# Fitting a nanobody to the sheet of a DUF3168 protein

An exposed β-sheet poses a mixed chemical problem: a binder must satisfy backbone hydrogen-bonding groups while fitting among charged, polar and aromatic side chains. Here the sheet belongs to a DUF3168 domain-containing protein from Alphaproteobacteria. All structures and binding outcomes below are model predictions, and experiments might show otherwise.

Target sequence: MSASNELQSLIYDRLVEDAGVHSVCGDRIYDNVPGNVDFPYVTFGPSDVVEDDAECMTGRIETVQLDCWSRQQGRMKEVKSLADAVKAALHEYAGEMTVNALVEMRVTGLRFFKDPDNITAHGVVTVECMVEES

Starting nanobody: QVQLQESGGGLVQAGGSLRLSCAAAGRTLSLYDMGWFRQAPGKEREFVGTMLLSNGYTYYADSVKGRFIISRDNAKNTVYLQMNSLKPEDTAVYYCAATDSPFYEEDDFDYWGQGTQVTVSS

Predicted starting complex, target first:
């Protein structure tokens, strides 16, 4: 299993099990958004991988974007609560991968945007993950 | 401590394309994001799009998604806005903006350019 696929599965499982995340969006965490989805929800955005093969270690640094979506007539409180819950679940999470090894997971950014129509709010959670490849 | 200079504005017919440039000078290594905003006469400034400089991730306003593309050239500390399929509604002063924080709300950017006029005629 690729390190990227295993990492996505680890993050998905962590978010689905987290009580804080669940209290805001339930289990609405998607790789591919259904055509008729309830708000709020979280989606996986693009990821970026940088190889890190220093000092007798084969590894990578993968930056993962998680997108939080809310529709409360342009109000930002719900999307901020969701993004904060996602951060709390993932920042410094010490989860176990099967094939590869998670060395470190850090939330390195939180950015919030409002749709020009003033209805939809968007939060972007940036997660930097150091993975040792087997 | 960061200076931003936009260029590339002008007059273009509907359906046409235009590329704006934003050159950054000064303490540019501290920048996390660079983005674009626009302001039409008598309207509030609105978000167009942003790029996270660490990994190139981009986010766009729905009104421009699929038509506008943000790209960059790190060798020149320059960010571009490629505007395709332009409409008269895109007529505005376009501003480049940058922030040295990865924690912000939409228009809470630290540095702003002076703006460049884009006029789209029908």
């Amino acid at each position: 299993m690729s390190a990227s696929n295993e990492l996505q599965s680890l993050i998905y499982d962590r978010l689905v099990e987290d009580a804080g995340v669940h209290s805001v969006c339930g289990d609405r965490i998607y790789d591919n958004v259904p055509g008729n989805v309830d708000f709020p929800y979280v989606t996986f955005g693009p990821s970026d991988v940088v190889e890190d093969d220093a000092e007798c270690m084969t590894g990578r640094i993968e930056t993962v974007q998680l997108d939080c979506w809310s529709r409360q007539q342009g109000r930002m409180k719900e999307v901020k609560s969701l993004a904060d819950a996602v951060k709390a679940a993932l920042h410094e999470y010490a989860g176990e991968m099967t094939v590869n090894a998670l060395v470190e997971m850090r939330v390195t950014g939180l950015r919030f945007f409002k749709d020009p129509d003033n209805i939809t709010a968007h939060g972007v959670v940036t997660v930097e993950c150091m993975v040792e490849e087997s | 401590q960061v200076q931003l200079q936009e260029s590339g504005g002008g007059l273009v017919q509907a359906g046409g394309s235009l590329r704006l440039s934003c050159a950054a000078a000064g303490r540019t290594l501290s920048l996390y994001d660079m983005g674009w905003f626009r302001q039409a006469p008598g309207k509030e400034r609105e978000f167009v799009g942003t790029m996270l400089l660490s990994n190139g991730y981009t986010y766009y306003a729905d009104s421009v998604k699929g038509r506008f593309i943000i790209s960059r050239d790190n060798a020149k500390n320059t960010v571009y806005l490629q505007m395709n399929s332009l409409k008269p509604e895109d007529t505005a002063v376009y501003y480049c903006a940058a922030t040295d924080s990865p924690f912000y709300e939409e228009d809470d950017f630290d540095y702003w350019g002076q703006g460049t006029q884009v006029t789209v005629s029908s």

Numbering is sequential along each chain, rather than by an antibody scheme. Initially, the binder's CDR3 loop pairs with the backbone of target L110 and F112, while CDR2 lies across the sheet. Binder D33 and E105 form salt bridges with target R111 and K80, respectively. Each step modifies the running best and is compared with it, beginning with this design.

## Step 1: L52->E/Y104->D/E106->I

L52->E/Y104->D/E106->I scores far below the starting design. Binder L52 and Y104 originally rest against target R111, with Y104 also meeting F113. The variant cannot be placed reliably, but exchanging both packing side chains for carboxylates plausibly makes burial costly.

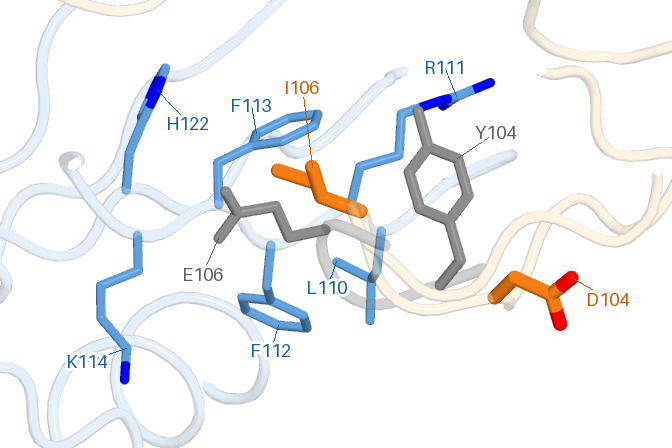
Y104->D/E106->I is overlaid on the earlier pose near target L110 to K114, with old side chains gray, new ones orange and target residues blue. Dashes in these pictures mark polar contacts in a single prediction; the text counts only contacts that most of the models share.

## Step 2: Y32->W/D33->M

With Y32->W/D33->M, the modelled interaction gets much weaker, leaving no dependable pose. Binder Y32 only grazes target R111, whereas D33 pairs with its charge. Methionine cannot supply that salt bridge, though the bulkier tryptophan may also contribute.

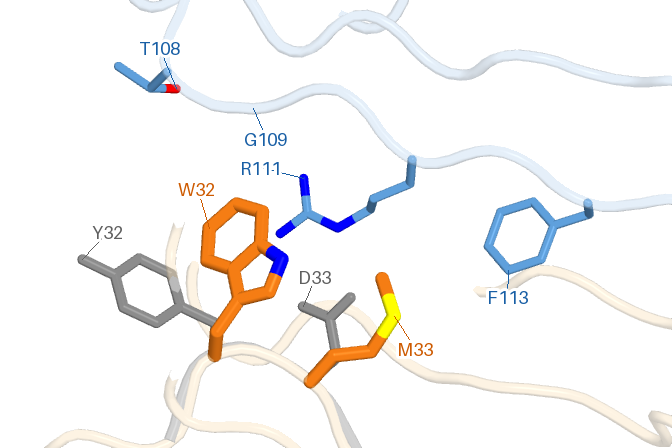
Y32->W/D33->M is laid onto the earlier pose beside target R111 and F113.

## Step 3: L52->F/N55->Y/Y104->F

L52->F/N55->Y/Y104->F is predicted to bind far worse, and its placement is uncertain. Rings replacing binder L52 and N55 may crowd target R111 and D48, while position 104 loses its hydroxyl. The starting design remains the running best.

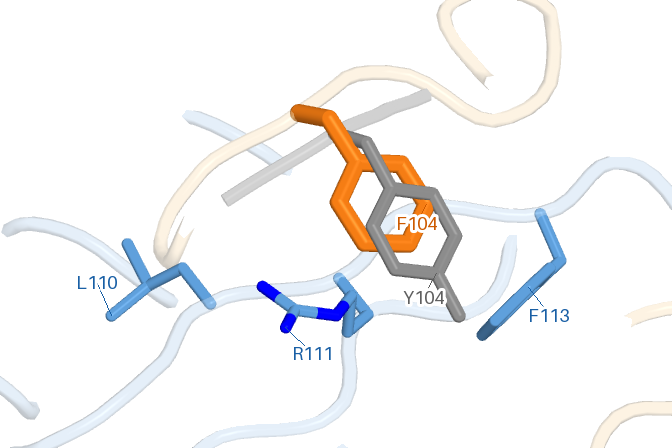
Y104->F is shown with target L110, R111 and F113.

## Step 4: T50->V/Y57->F/F103->Y/Y104->W

T50->V/Y57->F/F103->Y/Y104->W scores above the start and becomes the running best. Binder F57 keeps contact with target P46 and Q65 and adds S47 and D48, while binder position 50 loses steady contact with target F113. The new CDR3 rings retain their predecessors' partners. Broader packing may explain the gain, but no substitution is isolated.

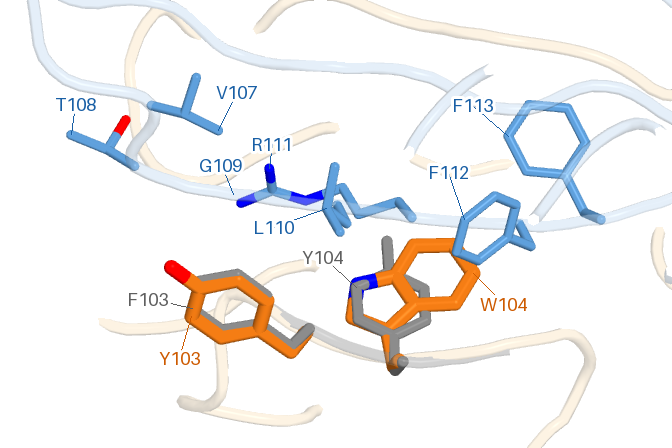
F103->Y/Y104->W appears alongside target V107 to F113.

## Step 5: P102->D/Y103->D

P102->D/Y103->D makes the modelled interaction much weaker, with no trustworthy pose. In the running best, binder P102 hydrogen-bonds to the backbone of target L110, and binder Y103 covers target T108 to L110. The aspartates probably sacrifice both loop rigidity and aromatic packing.

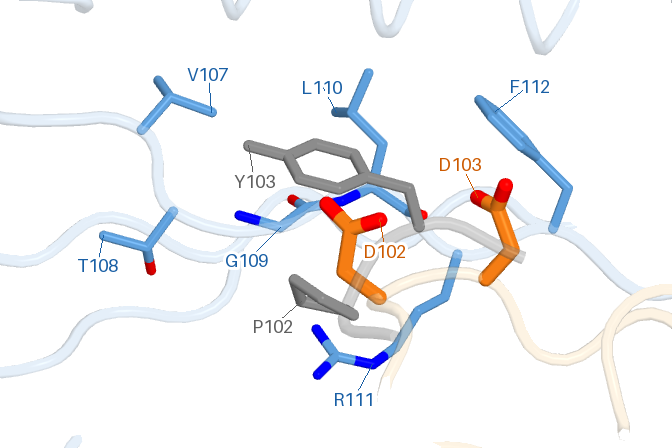
P102->D/Y103->D is superimposed on the earlier pose along target V107 to F112.

## Step 6: N55->A/F57->G/Y103->F

N55->A/F57->G/Y103->F is predicted to bind better and is carried forward. Binder position 55 shifts from target D48 to S47 and Q65, G57 makes only glancing contact, and F103 packs as the tyrosine did. Meanwhile, binder Y59 gains hydrogen bonds to target Q65 and D67, suggesting that smaller side chains let CDR2 settle differently.

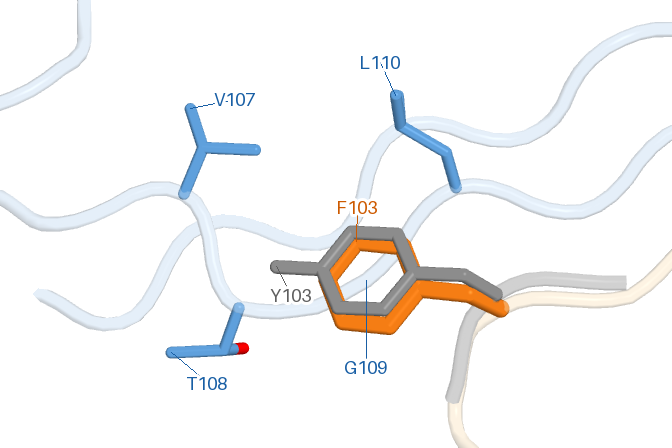
Y103->F is drawn beside target V107 to L110.

## Step 7: S54->L/A55->R/W104->Q/E105->R

S54->L/A55->R/W104->Q/E105->R scores far below the running best. Its geometry is unresolved, but binder R105 puts a positive charge where glutamate paired with target K80, and binder Q104 removes the ring lying against target R111 and F113. Either could hurt, as could added bulk in CDR2.

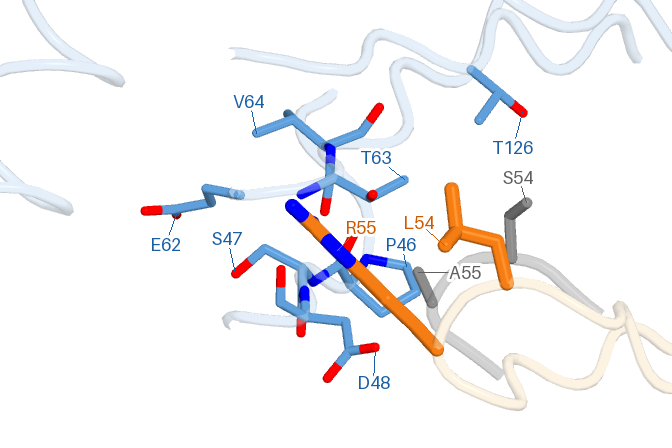
S54->L/A55->R is overlaid on the earlier pose near target S47, D48 and T63.

## Step 8: Y59->I/P102->K/F103->L/E105->Q

Predicted binding is far worse for Y59->I/P102->K/F103->L/E105->Q, and no convincing complex emerges. Isoleucine cannot reproduce binder Y59's hydrogen bonds to target Q65 and D67, nor can glutamine form a salt bridge with target K80. These losses may compound the removal of the CDR3 proline and its neighbouring ring.

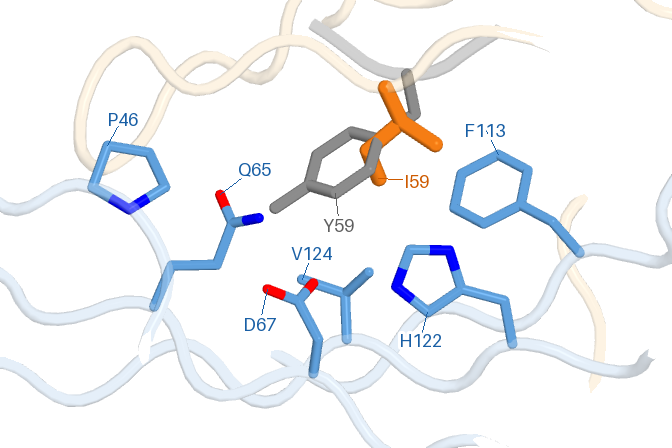
Y59->I is shown among target Q65, D67, F113, H122 and V124.

## Step 9: L52->N/W104->F

The modelled interaction gets much weaker with L52->N/W104->F. Binder L52 had packed against target R111 and V124, and W104 against target R111 and F113. A polar amide and a smaller ring may cover this patch poorly, though there is no reliable pose to check.

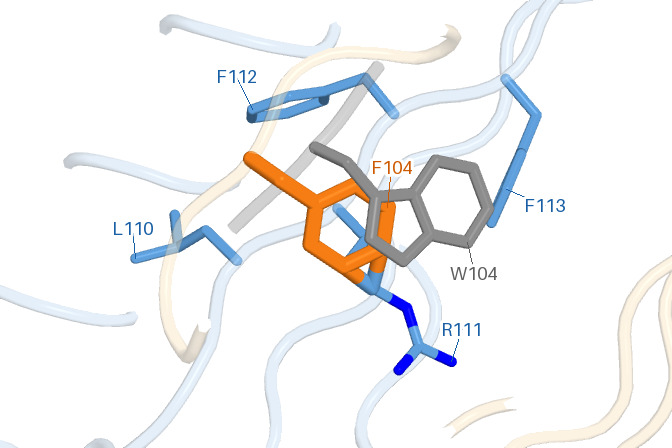
W104->F appears with target L110 to F113.

## Step 10: D33->S/P102->L/F103->Y

D33->S/P102->L/F103->Y is predicted to bind far worse, in an uncertain orientation. Serine removes the charge facing target R111, and leucine frees the backbone that bonds to target L110. These seem likelier causes than binder Y103, which is accommodated in step 4.

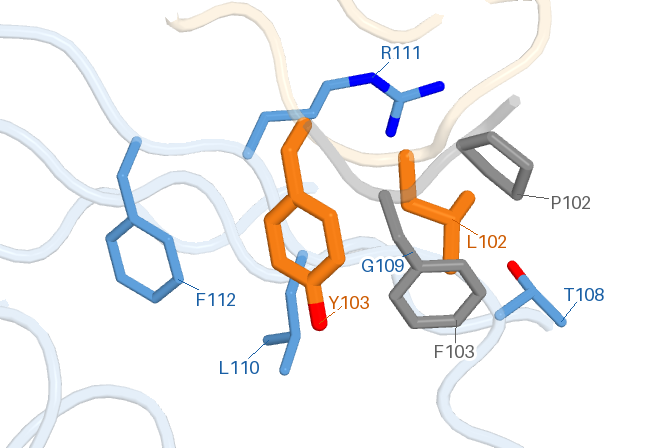
P102->L/F103->Y is laid onto the earlier pose beside target T108 to F112.

## Step 11: V50->I/L52->Y/S54->F/P102->Y

V50->I/L52->Y/S54->F/P102->Y scores far below the running best, still the design from step 6. Binder V50 only brushes target F113, and S54 skims the area around target T63 and Q65. Light contact need not mean spare room: these enlargements may overfill the interface, although the variant's placement is unclear.

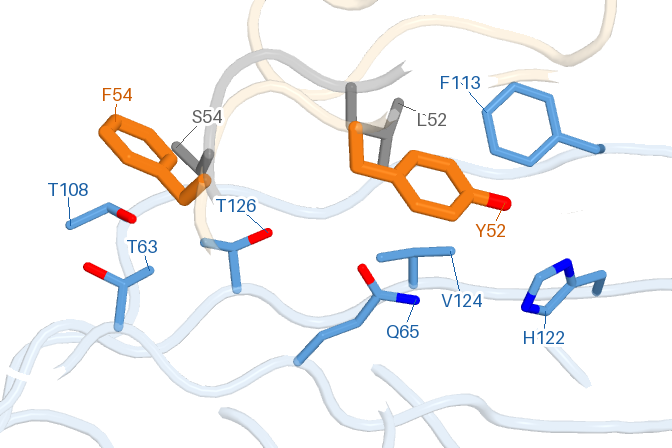
L52->Y/S54->F is drawn with target T63, Q65, V124 and T126.

## Step 12: G57->F/F103->Y

With G57->F/F103->Y, the modelled interaction gets stronger, giving a new running best. Binder F57 again covers target P46, S47, D48 and Q65. That may outweigh the loss of packing between binder position 103 and target T108, and of binder Y59's hydrogen bond to target Q65. Binder A55 trades target S47 and Q65 for D48.

This design differs from that of step 4 only by N55->A, so the successive gains favor alanine in this setting.

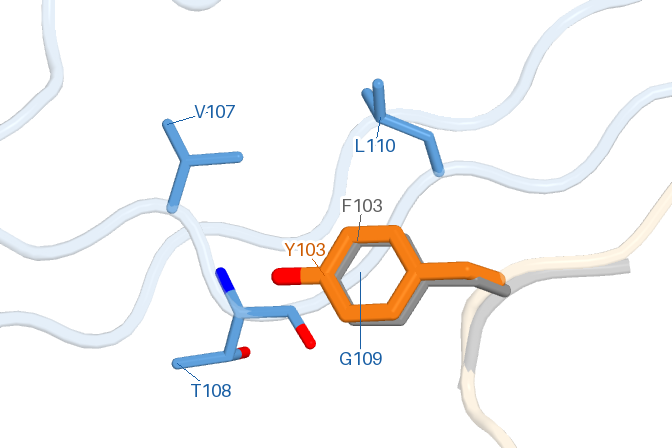
F103->Y is shown alongside target V107 to L110.

## Step 13: P102->Y/Y103->M

P102->Y/Y103->M scores far below the new running best. Binder Y102 keeps the backbone bond to target L110, packs along V107 to L110 and hydrogen-bonds to target K87, while binder M103 meets target L110 and F112. Elsewhere, binder A61 and D62 lose their packing against target P116 and D115. With contacts both gained and lost, the structure does not readily explain so large a drop.

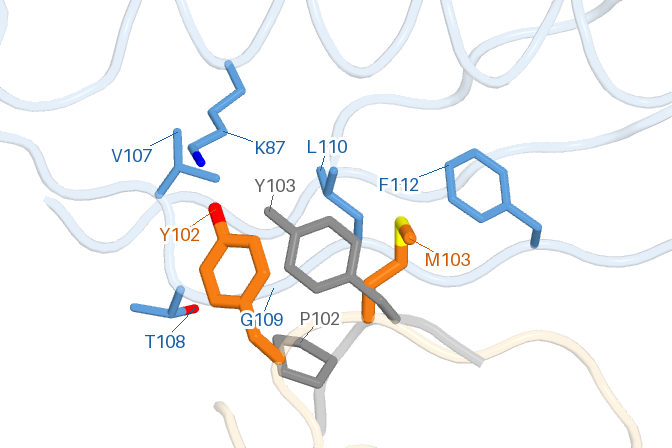
P102->Y/Y103->M appears near target K87, L110 and F112, with the old binder laid onto the new pose.

## Step 14: F57->P/Y59->W

F57->P/Y59->W is predicted to bind much worse and lacks a credible pose. Proline removes the aromatic ring over target P46 to D48 and may distort CDR2. Tryptophan may be too large for binder Y59's place among target Q65, F113, H122 and V124.

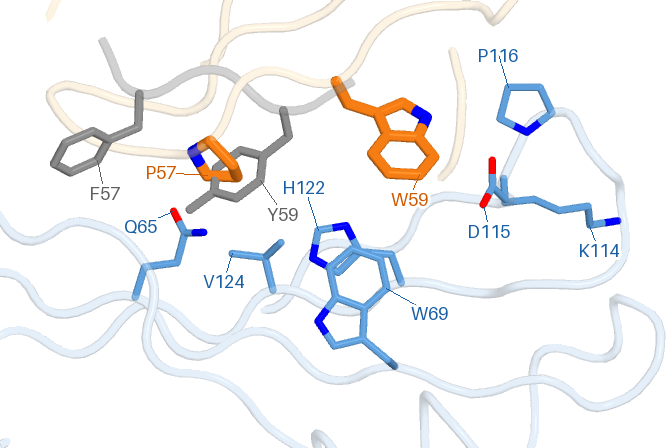
F57->P/Y59->W is shown with target Q65, W69, H122 and V124.

## Step 15: Y59->S/P102->D/Y103->T/E106->I

After Y59->S/P102->D/Y103->T/E106->I, the modelled interaction is far weaker and its geometry doubtful. Small side chains replace the rings against target F113 and L110, and isoleucine removes the acid beside target K114. The binder probably loses support in both CDR2 and CDR3.

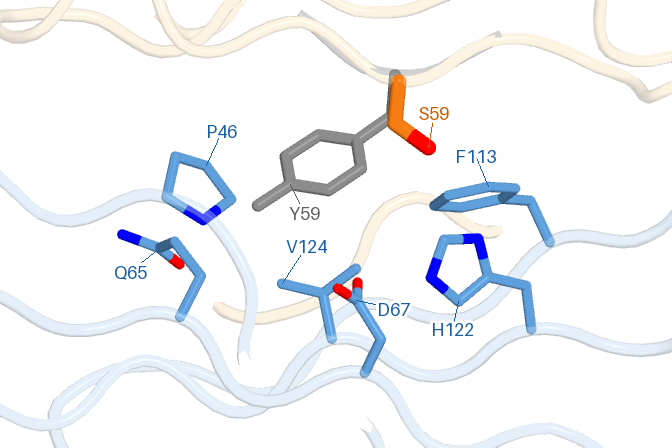
Y59->S is overlaid on the earlier pose among target Q65, F113, H122 and V124.

## Step 16: F57->L/P102->A/E106->M

F57->L/P102->A/E106->M scores far below the running best, without a settled pose. The backbone bonds to target L110 and F112 remain chemically possible. Greater loop flexibility, reduced cover over target P46 or the missing charge near target K114 could instead be responsible.

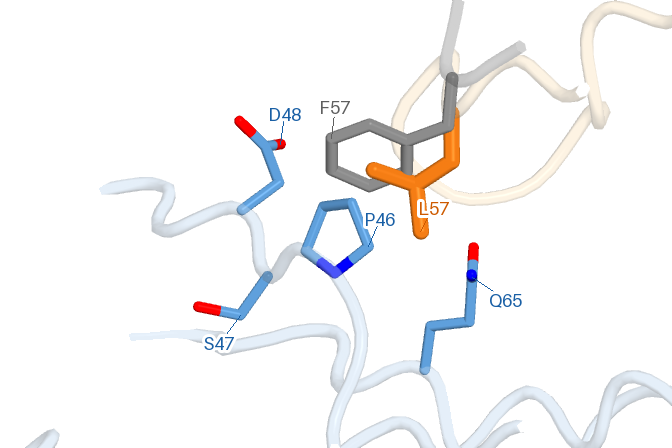
F57->L appears beside target P46, S47, D48 and Q65.

## Step 17: L52->F/F57->L/P102->R/Y103->L

L52->F/F57->L/P102->R/Y103->L is predicted to bind far worse, and its contacts cannot be assigned. Leucines replace the rings over target P46 and G109, a ring replaces leucine at target R111, and the proline is lost. Side-chain shape may matter here as well as hydrophobicity.

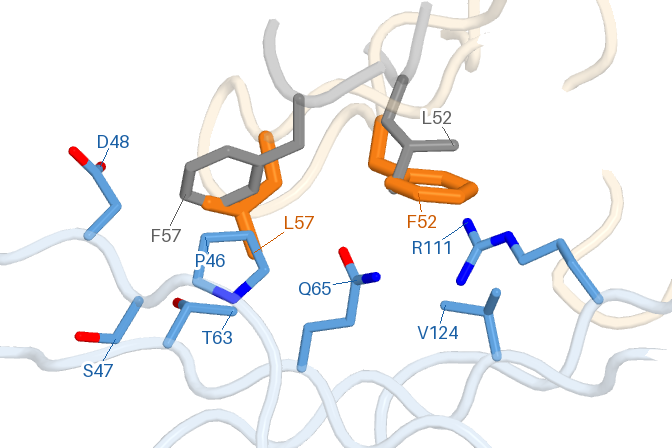
L52->F/F57->L is drawn with target P46, D48, Q65, R111 and V124.

## What this target wants from a binder

The overall best is the design from step 12, carrying T50->V/N55->A/Y57->F/F103->Y/Y104->W. It is predicted to bind far better than the start, with a confidently modelled interface.

Final sequence: QVQLQESGGGLVQAGGSLRLSCAAAGRTLSLYDMGWFRQAPGKEREFVGVMLLSAGFTYYADSVKGRFIISRDNAKNTVYLQMNSLKPEDTAVYYCAATDSPYWEEDDFDYWGQGTQVTVSS

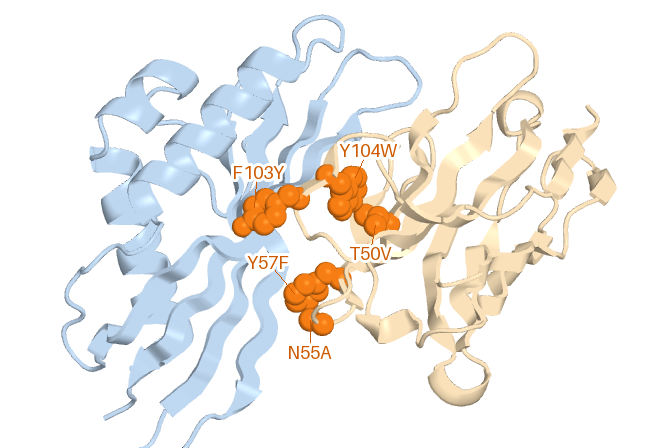
The final complex shows the target in pale blue and the binder in pale orange, with side chains that differ from the start as orange spheres.

The predictions favor a CDR3 that pairs its backbone with target L110 and F112, carrying proline at 102, tyrosine or phenylalanine at 103, and tryptophan or tyrosine at 104. Acidic binder residues D33 and E105 complement target R111 and K80, while binder E106 lies against target K114.

In CDR2, they favor leucine at 52 against target R111, a small alanine at 55, and tyrosine at 59 against target F113, H122 and V124. Phenylalanine at 57 covers target P46 to D48, although glycine there also appears in an improved design.

The combinations to avoid, according to these predictions, remove the salt bridges, replace binder L52, Y59 or P102, put bulky residues at 54 or 55, or strip the rings from CDR3. Since every step combines substitutions, these patterns do not establish what any one of those changes costs alone.